# Mutating a minibinder against ribosomal protein L27

The binder covers a surface of Hexamitinae ribosomal protein L27 where short strands meet several loops, including the tail of the chain. The surface mixes aliphatic and aromatic side chains with polar groups. All structures and binding outcomes here come from computation rather than measurement.

Target sequence: MSIFKSNTVCLILQGRHAGKKCVVVEAHDNLVTVVGIASFPRVIRTNMNQKQAERRSKLATFIKVYHAIHLMPTRYSHKQAFSAAVNSKSLKEANLKKAALATVQTKLQEEYIQGSDSWLFKKLPF

Starting binder, 68 residues: GITKRDRRNYRELKIQLAIWKVAKEMGQPEKFIKMQKRKIRRLIRILEKRGIKKYDKYIEEVEKSINN

Backbone model:
Amino acid sequence: MSIFKSNTVCLILQGRHAGKKCVVVEAHDNLVTVVGIASFPRVIRTNMNQKQAERRSKLATFIKVYHAIHLMPTRYSHKQAFSAAVNSKSLKEANLKKAALATVQTKLQEEYIQGSDSWLFKKLPF
Amino acid sequence: GITKRDRRNYRELKIQLAIWKVAKEMGQPEKFIKMQKRKIRRLIRILEKRGIKKYDKYIEEVEKSINN
Repeated sequence: MSIFKSNTVCLILQGRHAGKKCVVVEAHDNLVTVVGIASFPRVIRTNMNQKQAERRSKLATFIKVYHAIHLMPTRYSHKQAFSAAVNSKSLKEANLKKAALATVQTKLQEEYIQGSDSWLFKKLPF
Repeated sequence: GITKRDRRNYRELKIQLAIWKVAKEMGQPEKFIKMQKRKIRRLIRILEKRGIKKYDKYIEEVEKSINN
């Protein structure tokens, strides 16, 4: 298997994150581990406290395993690999998963702030 | 007025349109593209029955896109 090469950018077809973009970390059989963008930074309102403003200024990311039928692979790829931080072992243990989530968020946030032209960061026109 | 379900259906329409457009760009199987188009048409029908003027312009744009 196949069409879910590491770093392939995919569109999620089902579930809570339907319509959102993700990057393949690894695929085994019909299960595909991805890192994705749940939401982009939002506009800061004048009546927000510092904690609310900080949260809204950050890219929200996630790590999840999808069945292959729930992902649409694209011809686009993403340069940053996440295989060092994210694997099946790190997702089974809560402390390891929390550390992996933090690493993914930090790395994706840094790329986004630096102005990466990756298709992963392109908002869909809707 | 506009219900929670109306807002959910409107958001779903946007999502399904995006999926359909990307599927066409990526050359996905015709069966999958037709399935996505049917989902979009069903959502349009549901929203049109609701008669929400706020959504009319976007629905018209979507209909134009999928019927090309």

Mutations are always in the binder. Each round is compared with the working design, the best so far, which is initially the starting binder.

## Round 1: I15->R, S65->T

What follows from arginine in helix 1 and threonine in helix 3?

Result: Predicted affinity decreases sharply, and no reliable binding arrangement emerges. Binder I15 rests against target A18, while S65 has no stable contact. A long, charged side chain may suit that small nonpolar spot poorly.

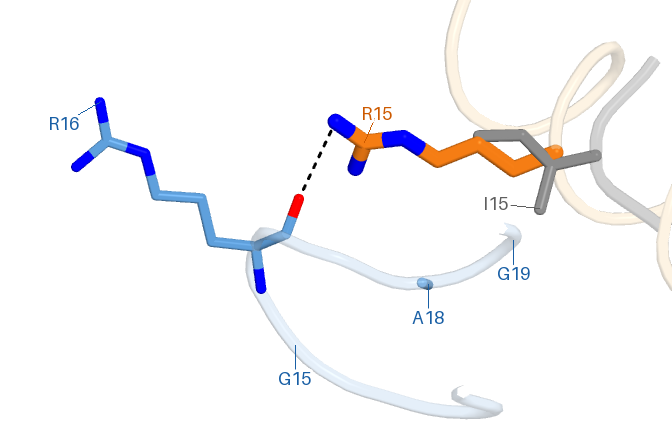
I15->R near target R16, A18 and G19, with the old side chain gray, the new one orange and target residues blue. Throughout, dashed lines are the polar contacts of just the one model drawn; a bond that most other predictions lack is treated as absent in the text.

## Round 2: A18->R, E63->K

How do new positive charges in helices 1 and 3 fare?

Result: The pair is predicted to improve binding and enters the working design. Like the alanine, binder R18 lies against target L124 and F126, but it also reaches G19 and hydrogen-bonds to the G19 and L124 backbones. Binder Y58 gains contact with target F126, while position 63 stays uninvolved. Arginine's reach and hydrogen-bond donors plausibly contribute.

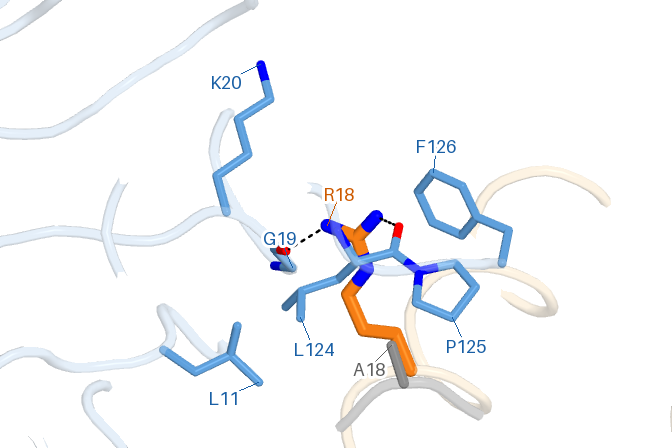
A18->R beside target G19, L124 and F126.

## Round 3: F32->L, E48->R

What happens when helix 2 trades a ring for leucine and reverses a charge?

Result: Computed binding goes down. Binder F32 nestles against target L13 and M72, but the smaller leucine holds neither, a possible cause. Position 48 makes no lasting contact either way.

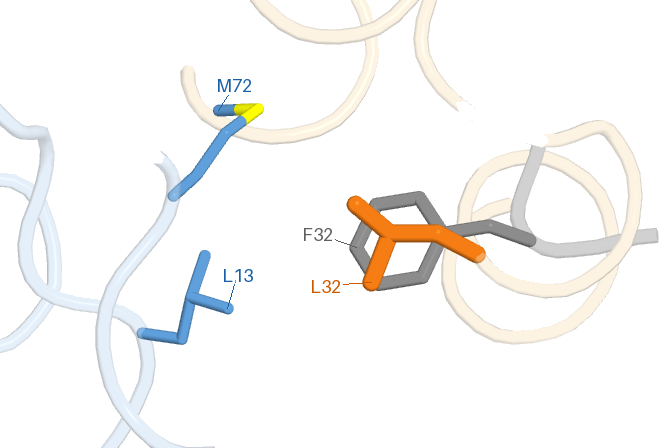
F32->L beside target L13 and M72.

## Round 4: F32->L, K57->E

How does this leucine fare alongside a charge reversal in helix 3?

Result: The calculation disfavors the pair. Binder position 32 again loses target L13 and M72, and position 57 stays off the interface. The shared loss suggests that the ring is useful in this working design.

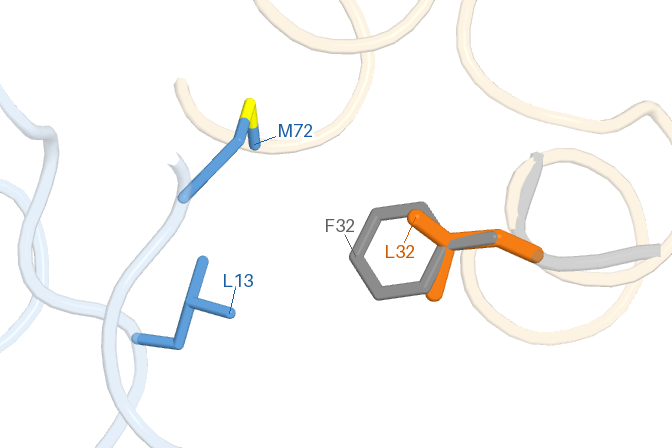
F32->L with target L13 and M72.

## Round 5: I15->V, A23->H, F32->Y

What do a shorter side chain and two polar rings do across helices 1 and 2?

Result: They are predicted to impair binding severely, leaving no trustworthy model of the complex. Binder I15 normally meets target A18, A23 meets M72, and F32 meets L13 and M72. Any of these nonpolar fits could be disrupted.

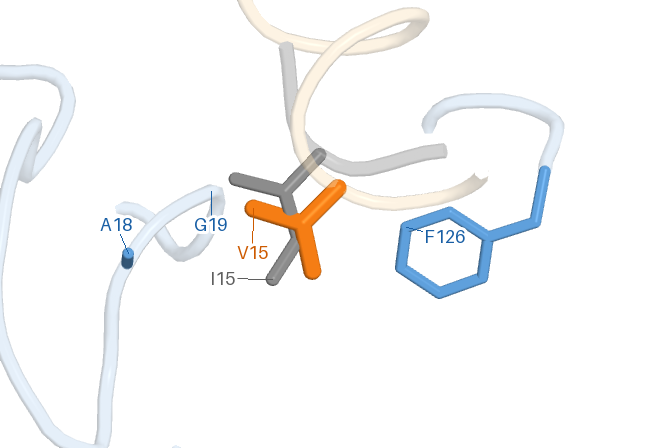
I15->V near target A18, G19 and F126.

## Round 6: W20->Y, K64->E

Do a smaller ring in helix 1 and an acid in helix 3 matter?

Result: Predicted affinity is essentially unchanged, and the working design stands. Neither position steadily touches the target before or after. Binder K14 loses target F126, and R18 loses its hydrogen bond to the target L124 backbone, apparently at little cost.

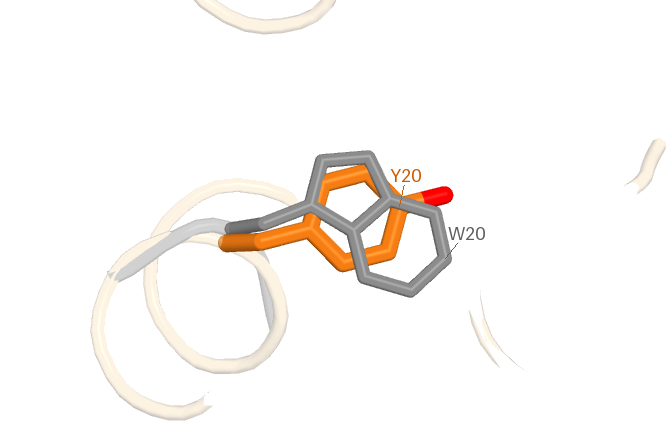
W20->Y, with no target residue close enough to be drawn.

## Round 7: I15->T, M26->H

How does helix 1 respond to more polar side chains?

Result: The change is computed to be strongly unfavorable. Binder T15 still touches target A18, and H26 keeps methionine's target partners T74, R75, Y76 and W119. Binder Q28 gains a hydrogen bond to the target P73 backbone, but the K14, A23 and R18 interactions with target F126, M72 and the L124 backbone, respectively, disappear. Polar groups may fit these sites less well despite keeping the same neighbors.

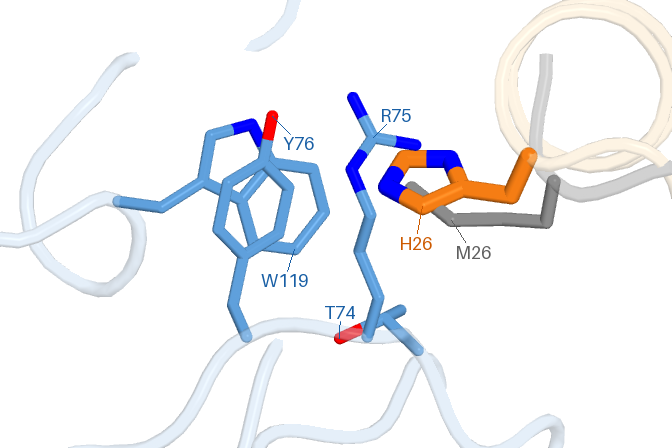
M26->H among target T74, R75, Y76 and W119.

## Round 8: I15->E, I19->Y

What if the helix 1 isoleucines become an acid and an aromatic?

Result: Computed binding goes down steeply, with no dependable placement of the binder. Binder I15 ordinarily covers target A18, and I19 covers L11 and L13. Burying a charge or crowding the leucines could each be responsible.

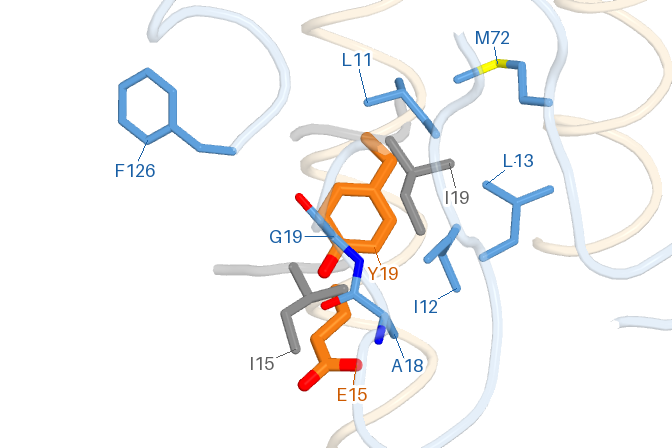
I15->E and I19->Y near target L11, L13 and A18.

## Round 9: I15->S, V22->F, K39->F

What comes of serine and phenylalanine in helix 1, plus phenylalanine in helix 2?

Result: The calculation heavily disfavors the set and finds no convincing complex. In the working design, binder I15 contacts target A18, V22 sits against L11 and M72, and K39 grazes Q14. Serine may cover too little surface, or a ring may overfill the valine's space.

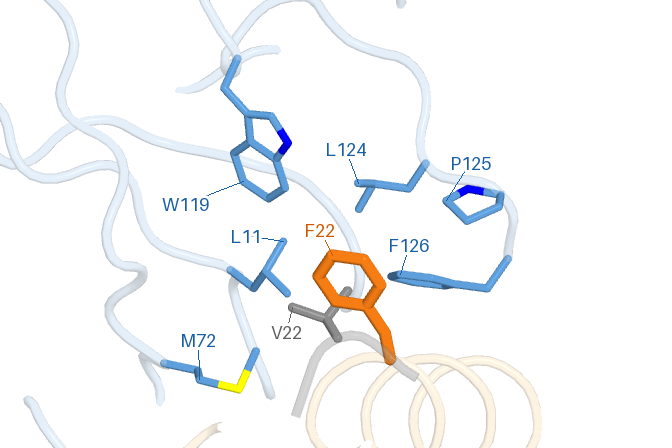
V22->F near target L11, M72, W119 and L124.

## Round 10: L17->H, E48->R

What is the effect of histidine in helix 1 with arginine in helix 2?

Result: Predicted affinity increases, and both mutations join the working design. Binder L17 has no stable partner, whereas H17 leans on target F126, and binder K21 gains a hydrogen bond to that residue's backbone. Position 48 remains out of contact, so better engagement of the target's tail is a plausible explanation.

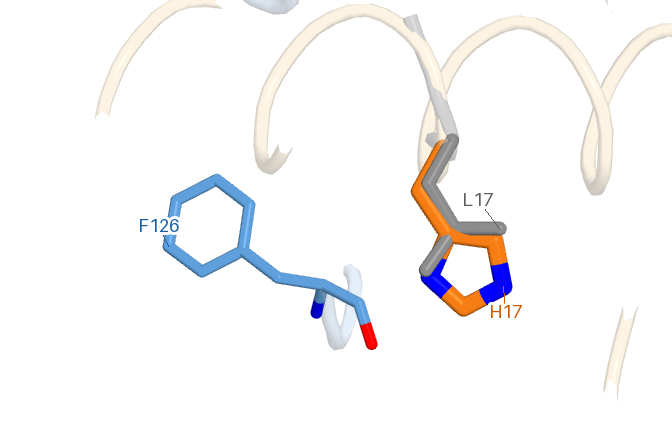
L17->H beside target F126.

## Round 11: F32->L, Q36->L, K57->E

How do leucines in helix 2 combine with an acid in helix 3?

Result: They are predicted to impair binding. Binder position 32 keeps target M72 but releases L13, while positions 36 and 57 remain uninvolved. Binder Q16 gains a hydrogen bond to the target L13 backbone, I19 reaches target G19, and V22 reaches target L124. These gains may not offset the loss of binder H17 and K21 from target F126, and of R18's bond to the target L124 backbone.

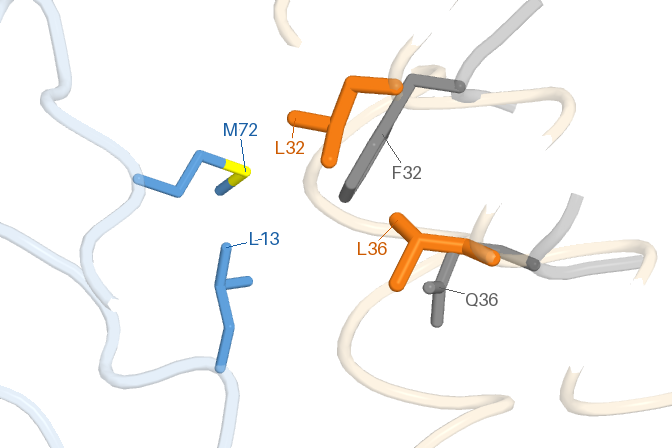
F32->L and Q36->L near target L13 and M72.

## Round 12: F32->L, K57->E

What does this pair do in the present working design?

Result: It is computed to be very unfavorable. Binder position 32 loses target L13 and M72, and position 57 again touches nothing steadily. Binder K14 and H17 also leave target F126, and R18's bond to the target L124 backbone breaks. Loosening both regions may explain the large drop.

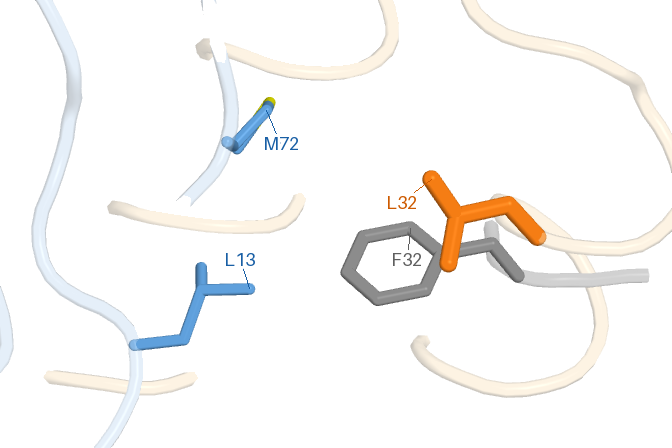
F32->L next to target L13 and M72.

## Round 13: R11->L, K39->M

What happens when basic residues in helices 1 and 2 turn nonpolar?

Result: Predicted affinity decreases greatly. Binder position 11 has no steady contact either way, position 39 loses its faint touch on target Q14, and H17 leaves target F126. These small changes do not explain so large a fall.

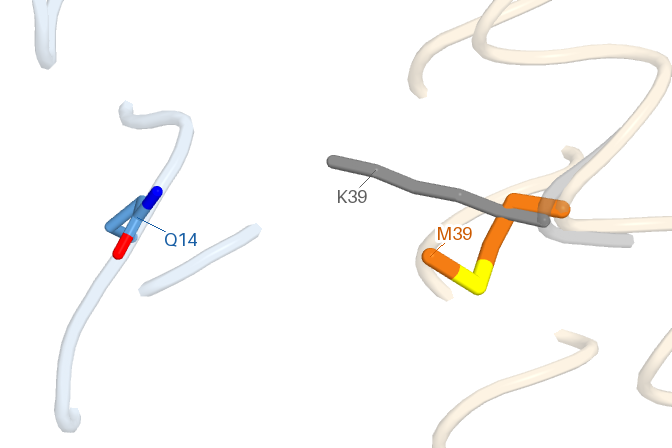
K39->M near target Q14.

## Round 14: Q28->E, F32->R

How do opposite charges fare in helix 2 and the loop before it?

Result: Computed binding goes far down. Binder E28 stays against target M72, as glutamine does, but R32 only brushes target L13 and gives up the ring's contact with M72. Charges are probably costly beside this greasy patch.

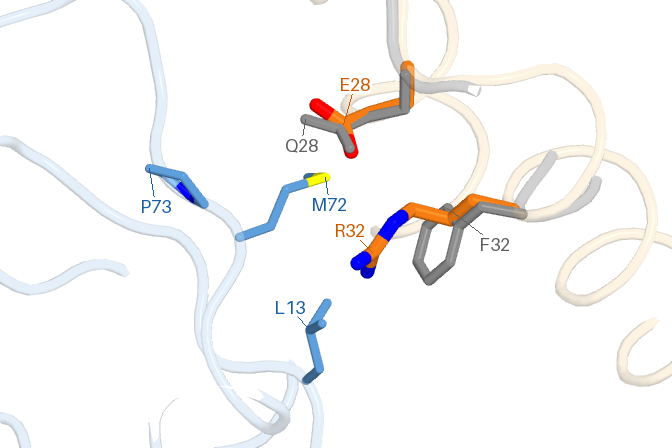
Q28->E and F32->R around target L13, M72 and P73.

## Round 15: R18->K, K39->R, Y58->F

What does a conservative swap in each helix do?

Result: The trio is predicted to impair binding greatly. Binder K18 still meets target L124 and F126 but lacks arginine's G19 contact and backbone hydrogen bonds. Binder R39, like the lysine, just grazes target Q14. The binder shifts: K14, H17, K21 and position 58 lose target F126, while V22 gains it and L124. This rearrangement may matter more than any single bond.

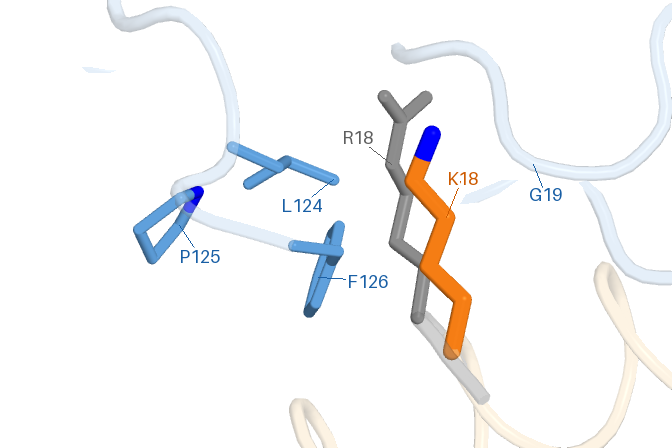
R18->K beside target G19, L124 and F126.

## Round 16: R18->A, F32->L, N68->S

What follows from smaller side chains in helix 1, helix 2 and the binder's tail?

Result: The calculation favors the set, which becomes the working design. Binder A18 gives up arginine's hydrogen bonds and only skims target L124 and F126. Binder L32 keeps target M72 but not L13, and position 68 stays uninvolved.

Binder K14, H17 and K21 release target F126, but I15 picks it up. Binder Q16 hydrogen-bonds to the target L13 backbone, and I19 reaches target G19. Alanine may let helix 1 settle differently and so accommodate L32, though no mutation is isolated.

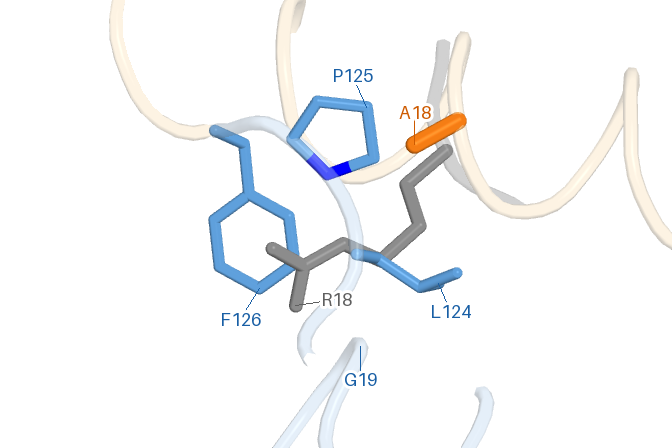
R18->A beside target G19, L124 and F126.

## Round 17: I15->T, Q16->D

How do neighboring threonine and aspartate affect helix 1?

Result: Predicted affinity decreases. Binder T15 keeps target A18 but not F126, and D16 loses glutamine's hydrogen bond to the target L13 backbone. Binder A18 settles onto target F126, while V22 loses target L124. Both replacements may be too short, and aspartate's side chain lacks glutamine's hydrogen-bond donor.

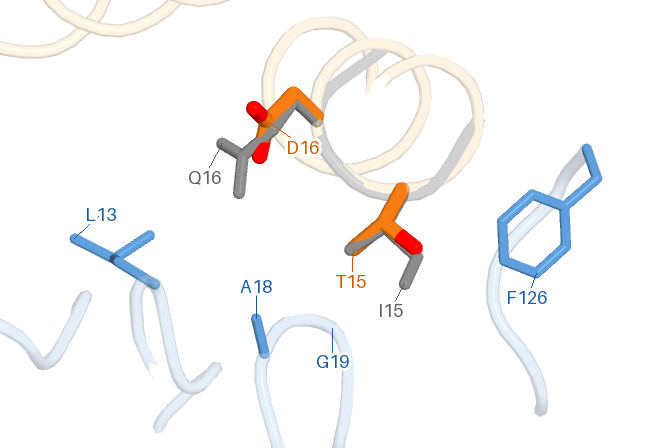
I15->T and Q16->D near target L13, A18 and F126.

## The final design

The round 16 design is the best overall, with a confidently modelled interface and far better predicted binding than the start. It carries L17->H, F32->L, E48->R, E63->K and N68->S, with position 18 back to alanine.

Final sequence: GITKRDRRNYRELKIQHAIWKVAKEMGQPEKLIKMQKRKIRRLIRILRKRGIKKYDKYIEEVKKSINS

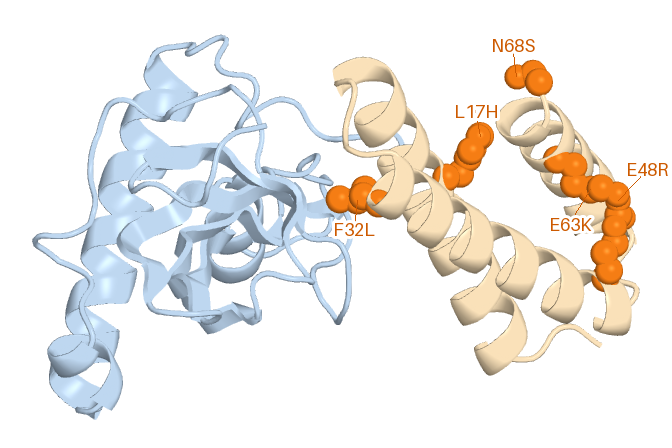
The final complex, with the target pale blue, the binder pale orange and side chains that differ from the start as orange spheres.

## What this target wants

The predictions favor a nonpolar face on helix 1. Binder I15 covers target A18 and F126, I19 covers L11, L13 and G19, V22 fits among L11, M72, W119 and L124, and flexible M26 lies along T74, Y76 and W119. Polar binder residues add hydrogen bonds: Q16 to the target L13 backbone, Q28 to the P73 backbone, and K39 to Q14.

Binder positions 18 and 32 appear linked. With arginine at 18, the predictions favor phenylalanine at 32, while leucine against target M72 appears in a favored design only alongside alanine at 18.

The calculations argue against replacing binder I15 or K39, putting rings at 19, 22, 23 or 26, and placing charges near target M72. Because mutations always come in groups, these cautions are inferences about individual positions.